Our target is the bacterial ribonuclease VapC: MFIETSVVIAVLAGEEDAADWSRRIGQASIRITSPLVVLEAAMRLSSKLVVEPLFAEKAIEEFLREAEIEVVPIEIGDAKLAIQAFSNYGKGRGHPAQLNLADCLSYASAKSRGMPLLYKGKDFSHTDLA

Our starting binder is a minibinder of 63 residues: MDDNKILRIIIAVLIMFIPEMIYELMSGKENSEDKEKMQKKIEEKAKQVEKLMEEIEEEEEKR

This is the structural model for those sequences.
């Protein structure tokens, strides 16, 4: 299971559905994420909670370590899949999915490993990973 | 993984944020409106921690 940025934020910003996401994360047999998710989550949490980005990074990395979520590298094959995702689902491509840069790479990372994607909101609900 | 393990990890990490948010508030670089918004965010975070702790207690009582 690939843990996408929106889920990391939901749990670490303490959103009202944090407990439900917590249970879904814990039920997975394999948990992965990417370095881009770490960056995006650190930027978003730093802004939301008015803390230094490096503090947010430390908190995210502690969560990932304790929850046994592996950070997997972004590889050249992921770029190919991300470009295909942009072509099919990208923002401004006339598709309701409207995937941005980070979404395309998260899609690619999950797709290349044959893993389901754990996400919050509408970003991926119109893709073949829904 | 234990049903409550991830939730306990989340609570611990949320607790890490509260002192840091207080430190940023006390550093005095924000105007009074931003300080008021920051105080409300800290209070909301503390309430979120309490709610999540109550969920663990309810789950453990069912065992």

The site is mostly helical. On the target, V11, L12, A13 and G14 lead toward A19, S22, R23, I25 and G26, while another stretch runs from K48 through a loop at V50 and V51 to F55, A59, F63 and A67. The binder lays its first helix across these surfaces, and its second helix reaches the target around G14 and L49. Every structure and outcome here is a model's prediction of the interface, with no laboratory measurement behind it.

We begin with I6D, I9Y and E55D. Binder I6 rests against target S22, I25, G26 and A67, I9 meets target F63, E66 and A67, and E55 grazes target A19 and R23. The design is predicted to diminish binding sharply, and it yields no reliable placement. Burying aspartate's charge against nonpolar groups is probably costly, though tyrosine's bulk could also matter. We keep the starting sequence as the working design, the one each new design builds on and is compared with.

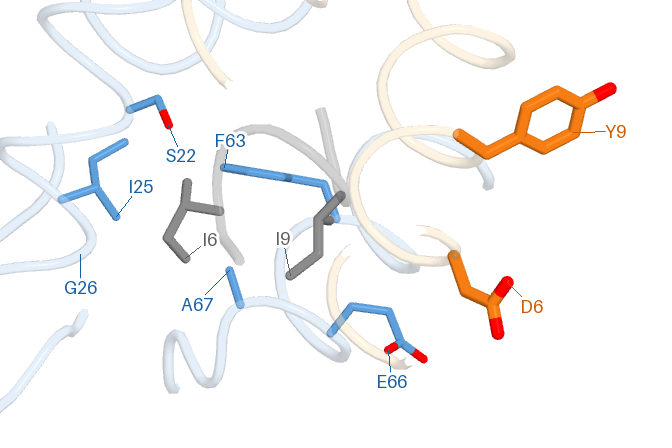
I6D and I9Y are laid onto the earlier pose near target I25, F63 and A67, with old side chains gray, new ones orange and target residues blue. Here and below, any dashes link polar atoms that lie close in one sampled model; the text counts only contacts that most of the models share.

Next come V13F and M16F. Binder V13 sits against target L12, A59 and F63, and M16 against target F55 and A59. This pair is computed to be strongly unfavorable, leaving the binder's position uncertain. Both old residues touch the same small alanine, so there may be too little room for two rigid rings.

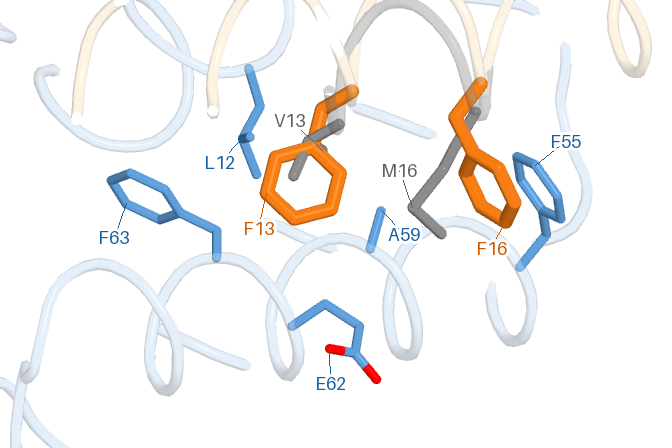
V13F and M16F are shown with target L12, F55, A59 and F63.

Now consider I6L, I9L and K51R. The isoleucines lie beside target I25 and F63 respectively, and binder K51 only brushes target E16. Together these are predicted to diminish binding, and no dependable pose emerges. Leucine is as hydrophobic as isoleucine but branches farther from the backbone, so shape may matter here, although the arginine cannot be excluded.

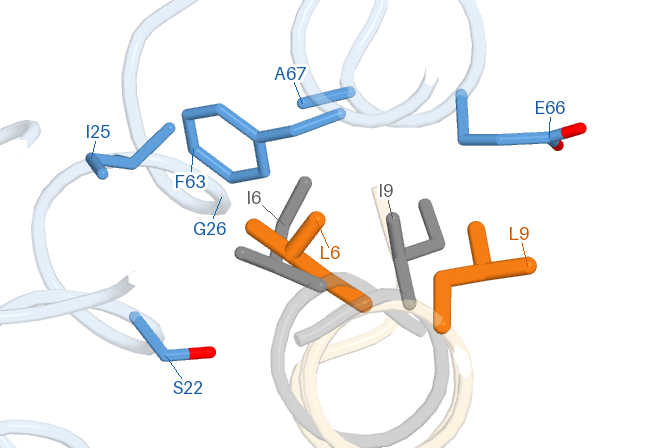
I6L and I9L appear beside target S22, I25, F63 and A67.

The following design combines F17Y with Q48K. Binder F17 nestles among target L49, V51, F55 and A59, while Q48 hydrogen-bonds to the backbone of target G14. The computed effect is very unfavorable, with no trustworthy arrangement of the complex. Tyrosine may push a hydroxyl into an oily pocket, or lysine may fail to replace the amide's hydrogen bond.

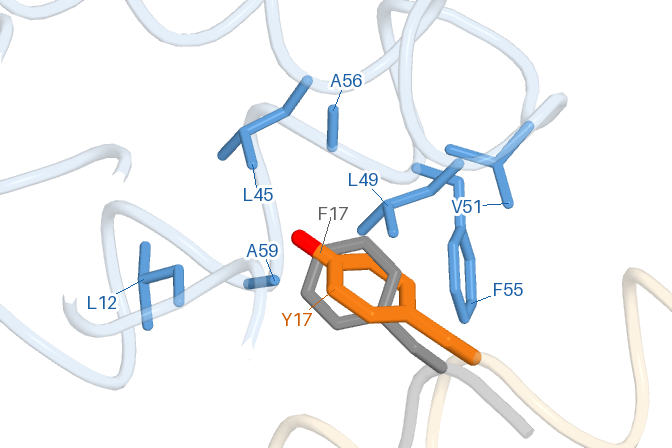
F17Y is shown among target L49, V51, F55 and A59.

Take I6M with M38Q. Binder I6 touches target S22, I25, G26 and A67, and M38 leans on target V50. The pair is predicted to boost binding and becomes the working design. M6 keeps those neighbors except G26, and Q38 stays on V50 while adding a hydrogen bond to the backbone of target L49. Elsewhere, binder M16 reaches target E62, M1 shifts from target R31 and E68 to A67, and K5 loses its salt bridge to E68. Methionine's flexibility or the new hydrogen bond could account for the gain.

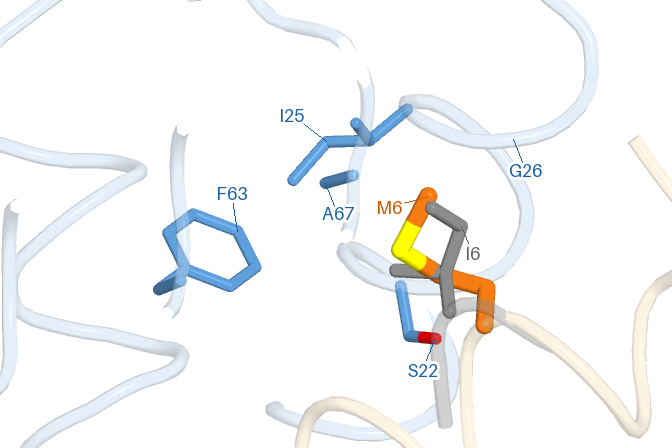
I6M appears with target S22, I25, G26 and A67.

We turn to L7F, E24P and E55D. Binder L7 contacts target A19, E24 lies near the like charge of target E52, and E55 skims target A19 and R23. Predicted binding is essentially unchanged, so we carry none of them forward. F7 spreads onto target S22 and R23, P24 grazes target V50, and D55 has no lasting contact. Any benefit from the ring or the removed repulsion may be offset by putting proline in a helix.

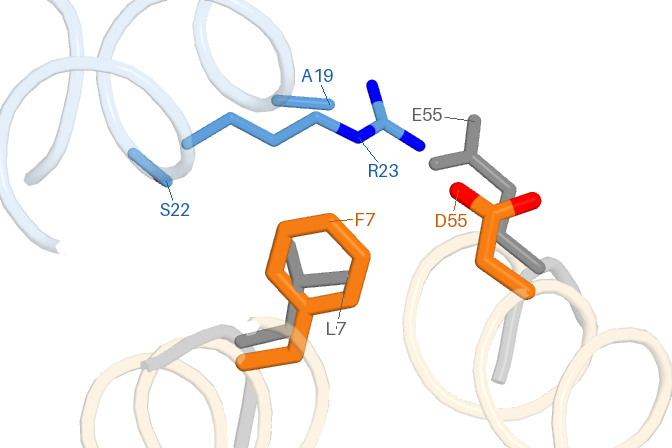
L7F and E55D are shown near target A19, S22 and R23.

Then we have E24L and Q48N, replacing the binder glutamate near target E52 and the glutamine bonded to target G14. This combination is computed to be unfavorable. L24 settles against target V51, and N48 preserves the backbone hydrogen bond, so the contacts do not explain the decline. Asparagine's poorer fit to helices is one possibility.

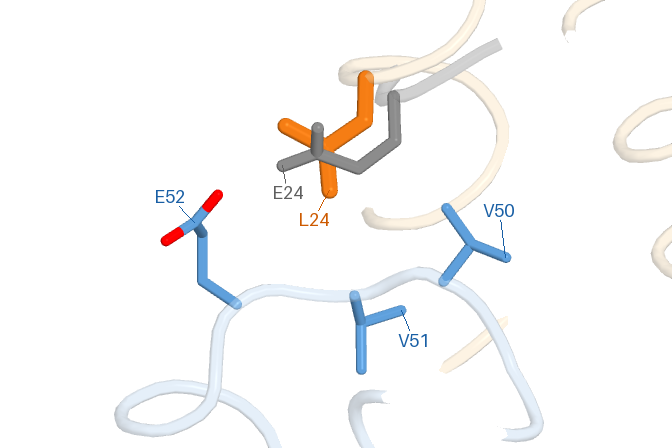
E24L is drawn beside target V50, V51 and E52.

In the next design, D3N accompanies L14F. Binder D3 rests on target R23, and L14 covers target L12 and G14. A boost in binding is predicted, and both substitutions enter the working design. The new residues keep the same partners, while binder I10 loses target F63 and V13 loses target A59. Glycine leaves the backbone exposed, so a flat ring may cover it better than leucine does, but the contribution of N3 is not separated out.

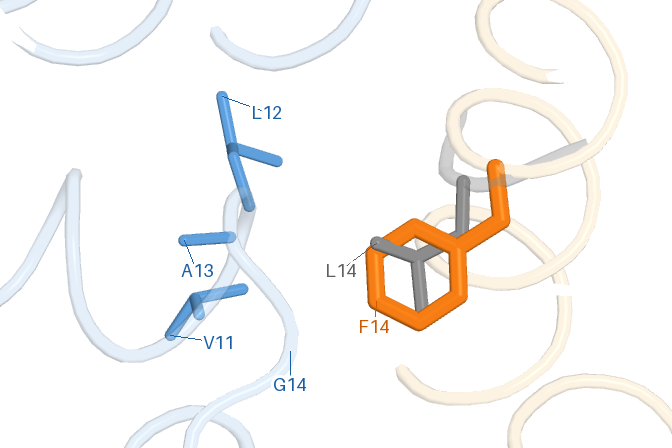
L14F is shown against target V11, L12, A13 and G14.

Let us look at E20Y with E55P. Binder E20 lies along target V51 and F55, and E55 has only a glancing contact with target A19. These are predicted to diminish binding greatly, and the binder finds no convincing pose. Proline lacks the backbone hydrogen a helix needs and may disrupt the second helix, while tyrosine could crowd its neighbors.

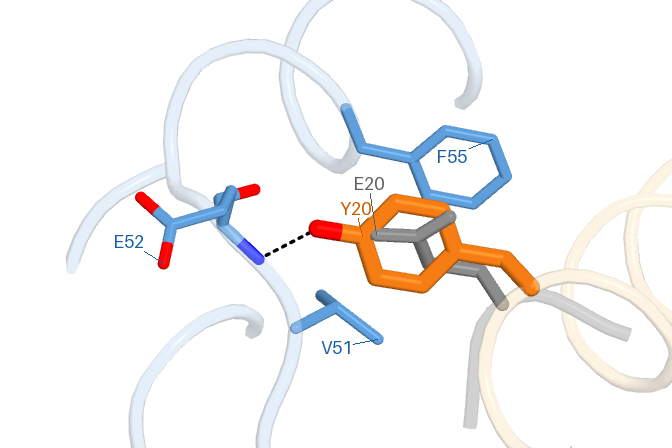
E20Y appears next to target V51, E52 and F55.

M21I and L52F follow. Binder M21 contacts target L49, and L52 just reaches target A19. The result is computed to be highly unfavorable, with no reliable docking. Both positions stay hydrophobic, so the trouble may be steric, from either isoleucine's branching or phenylalanine's bulk.

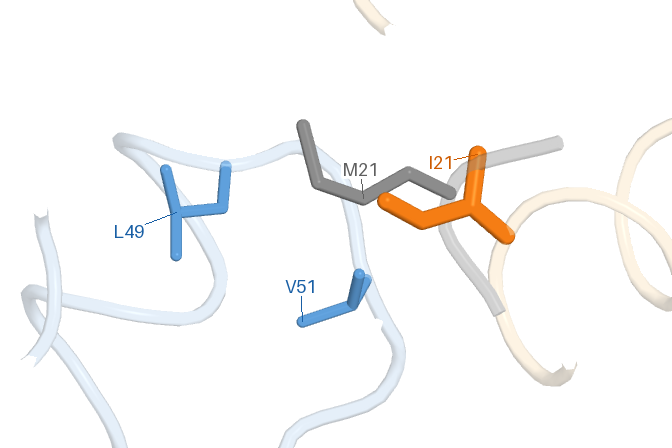
M21I is shown with target L49 and V51.

Now we pair M1L with E30I, both in binder loops. M1 touches target G26 and A67, forming a backbone-to-backbone hydrogen bond with G26, and E30 brushes target V50. Binding is predicted to stay about level, and the working design stands. L1 keeps the bond and adds target R31, I30 leans on V50, and binder M6 regains target G26. These peripheral contacts may be too exposed to add much.

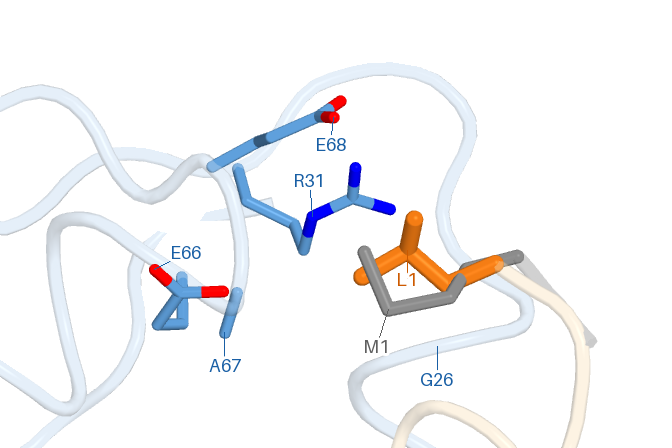
M1L is drawn near target G26, R31 and A67.

M1L returns, this time with K5Y. Binder M1 again starts against target G26 and A67, while K5 scarcely reaches target E68. The pair is computed to be neutral and is set aside. L1 and M6 behave as before, and Y5 hydrogen-bonds to target E66, including its backbone. Hydrogen bonds at an exposed edge compete with water, which may explain the lack of gain.

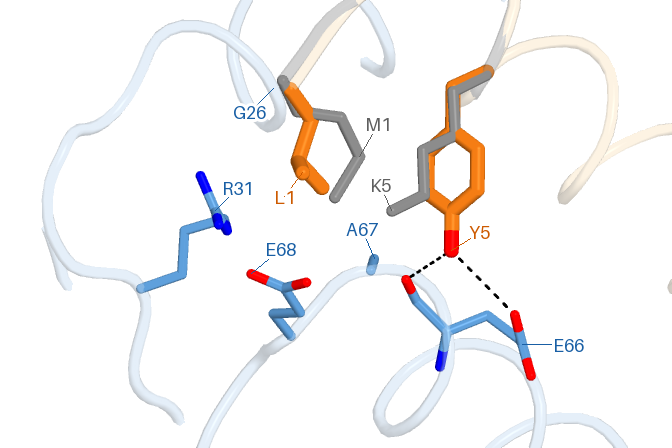
M1L and K5Y appear with target G26, R31, E66 and E68.

Consider M6N and F14R. Binder M6 lies against target S22, I25 and A67, and F14 against target L12 and G14. The prediction is for severely diminished binding, without a well-defined pose. Each substitution puts a polar or charged group on a largely nonpolar patch, where it would probably shed water for little return.

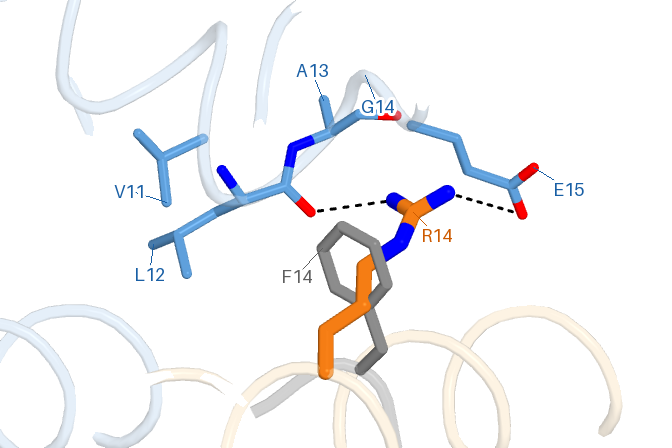
F14R is shown beside target V11, L12, G14 and E15.

Next are I10V and K41M. Binder I10 meets target V11 and S22, and K41 hydrogen-bonds to the backbone of target K48. This design is computed to be favorable, so we adopt it as the working design. V10 retains only V11, whereas M41 lies across target L49 and V50. Binder E55 gains a salt bridge to target R23, and Q38 loses its hydrogen bond to L49. Covering the hydrophobic loop with methionine plausibly outweighs the lost polar contacts, though valine may contribute.

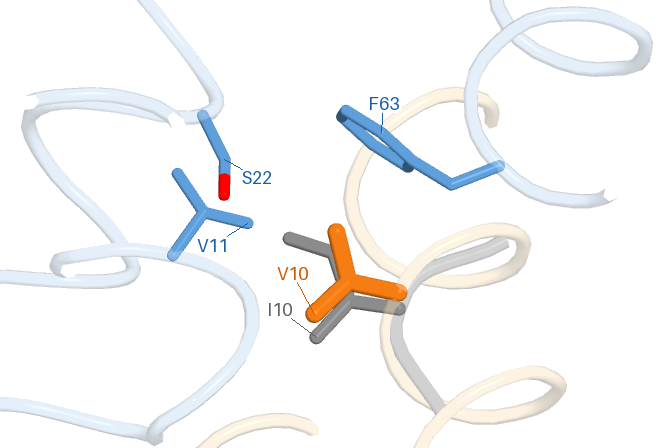
I10V appears with target V11, S22 and F63.

We move to F14I with E20Q. Binder F14 now spans target V11, L12 and G14, and E20 contacts target V51 and F55. The substitutions are predicted to diminish binding. Q20 keeps its partners, but I14 holds only L12. Among other shifts, binder M16 leaves target K58, and K45 loses a hydrogen bond to the backbone of target L12. The reduced coverage suggests that a broad ring suits position 14, although losing the charge at 20 could also count.

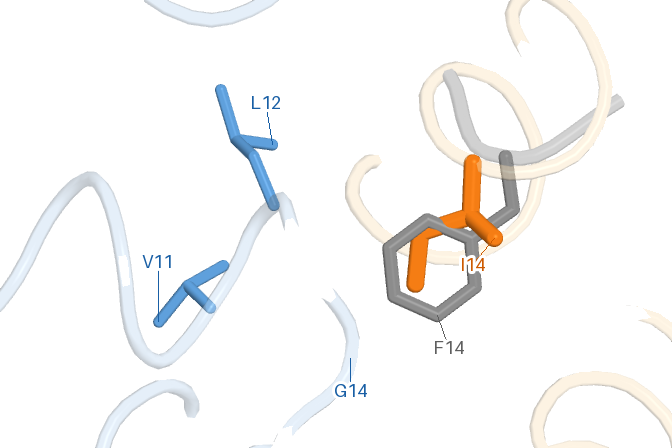
F14I is drawn against target V11, L12 and G14.

Here are F17A and K45P. Binder F17 occupies the pocket formed by target L49, V51, F55 and A59, while K45 touches target L49 and hydrogen-bonds to the backbone of target L12 and A13. The design is computed to be markedly unfavorable, and its placement is unresolved. Alanine would leave the pocket empty, and proline would remove those bonds and strain the helix, so either could be responsible.

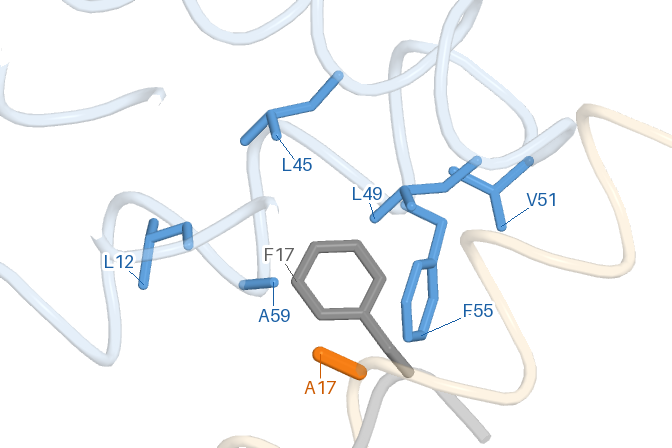
F17A is laid onto the earlier pose among target L49, V51, F55 and A59.

F17A also appears with M21F, removing the same ring and replacing the binder methionine on target L49. A large drop in binding is predicted, again with no credible pose. A ring one helical turn away apparently cannot stand in for F17. Every replacement at 17 so far accompanies a steep decline, which points to its importance even though none is made alone.

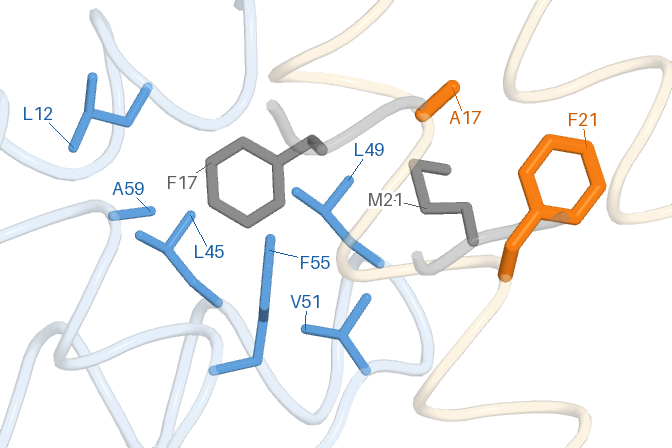
F17A is overlaid on the earlier pose near target L12, L49, V51 and F55.

Now take V10I and E55L. Binder V10 touches target V11, and E55 forms the salt bridge with target R23. Computed binding hardly moves, and the working design stays as it is. I10 recovers target S22, L55 grazes target A19, and binder M1 picks up target E68. Unless opposing effects cancel, position 10 accepts either branched residue and the salt bridge is dispensable.

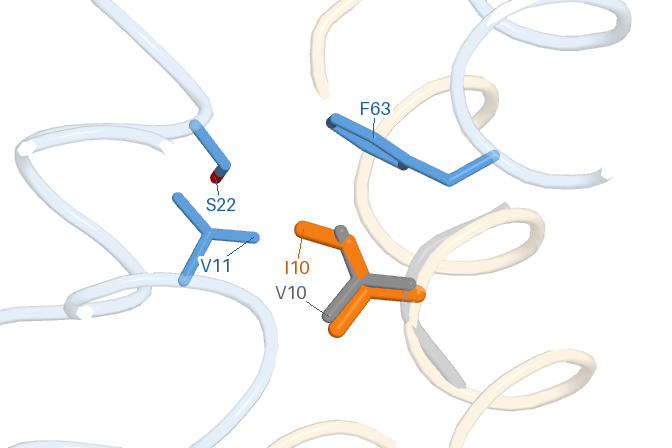
V10I is shown near target V11, S22 and F63.

Then come Y23K, E55K and E61A. Binder Y23 and E61 have no persistent target contact, while E55 pairs with target R23. The three together are predicted to boost binding, and we keep them. K55 gives up the salt bridge and rests on target A19, and K23 and A61 remain out of steady contact. The contacts offer little explanation, but the added positive charge might suit the target's acidic residues, or the binder's helices might be stabilized.

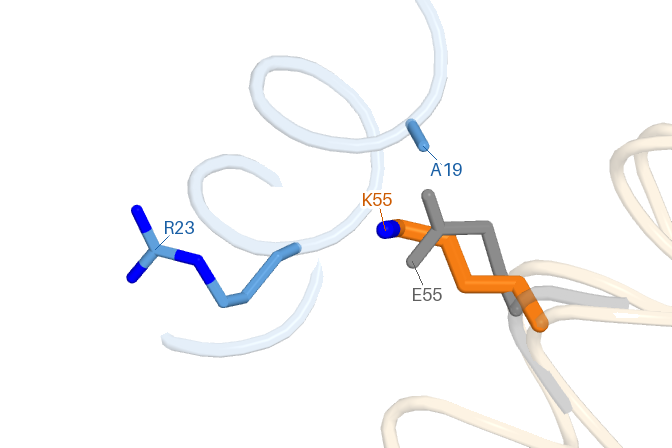
E55K appears beside target A19 and R23.

That is the best design overall, carrying D3N, I6M, I10V, L14F, Y23K, M38Q, K41M, E55K and E61A. It is computed to be far more favorable than the start, with a confidently modelled interface.

Its sequence is: MDNNKMLRIVIAVFIMFIPEMIKELMSGKENSEDKEKQQKMIEEKAKQVEKLMEKIEEEEAKR

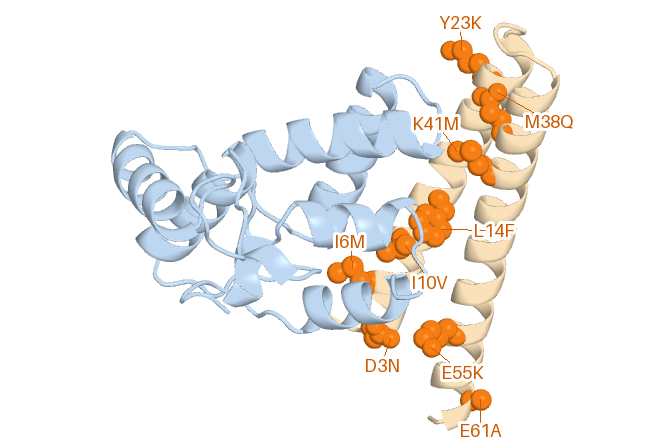
The final complex shows the target in pale blue and the binder in pale orange, with side chains that differ from the start as orange spheres.

So what does this target want? With the caution that substitutions always come in groups, the predictions favor a hydrophobic face on the binder's first helix, closely matched in shape. They favor phenylalanine at 17 in the pocket of target L49, V51, F55 and A59, another at 14 over target V11, L12 and G14, and flexible methionine at 6 against target I25 and A67. Between them, the preferred designs keep isoleucine at 9, valine or isoleucine at 10, valine at 13, and methionine at 16 and 21.

On the second helix, the predictions favor glutamine at 38 and methionine at 41 against the target's L49 and V50 loop, with binder K45 and Q48 hydrogen-bonding to the target backbone from L12 to G14. They argue against polar or charged groups at binder positions 6 and 14, rings at both 13 and 16, replacing F17, and proline in the second helix. Extra contacts at the rim bring little predicted benefit, so the priority is the fit of the hydrophobic center.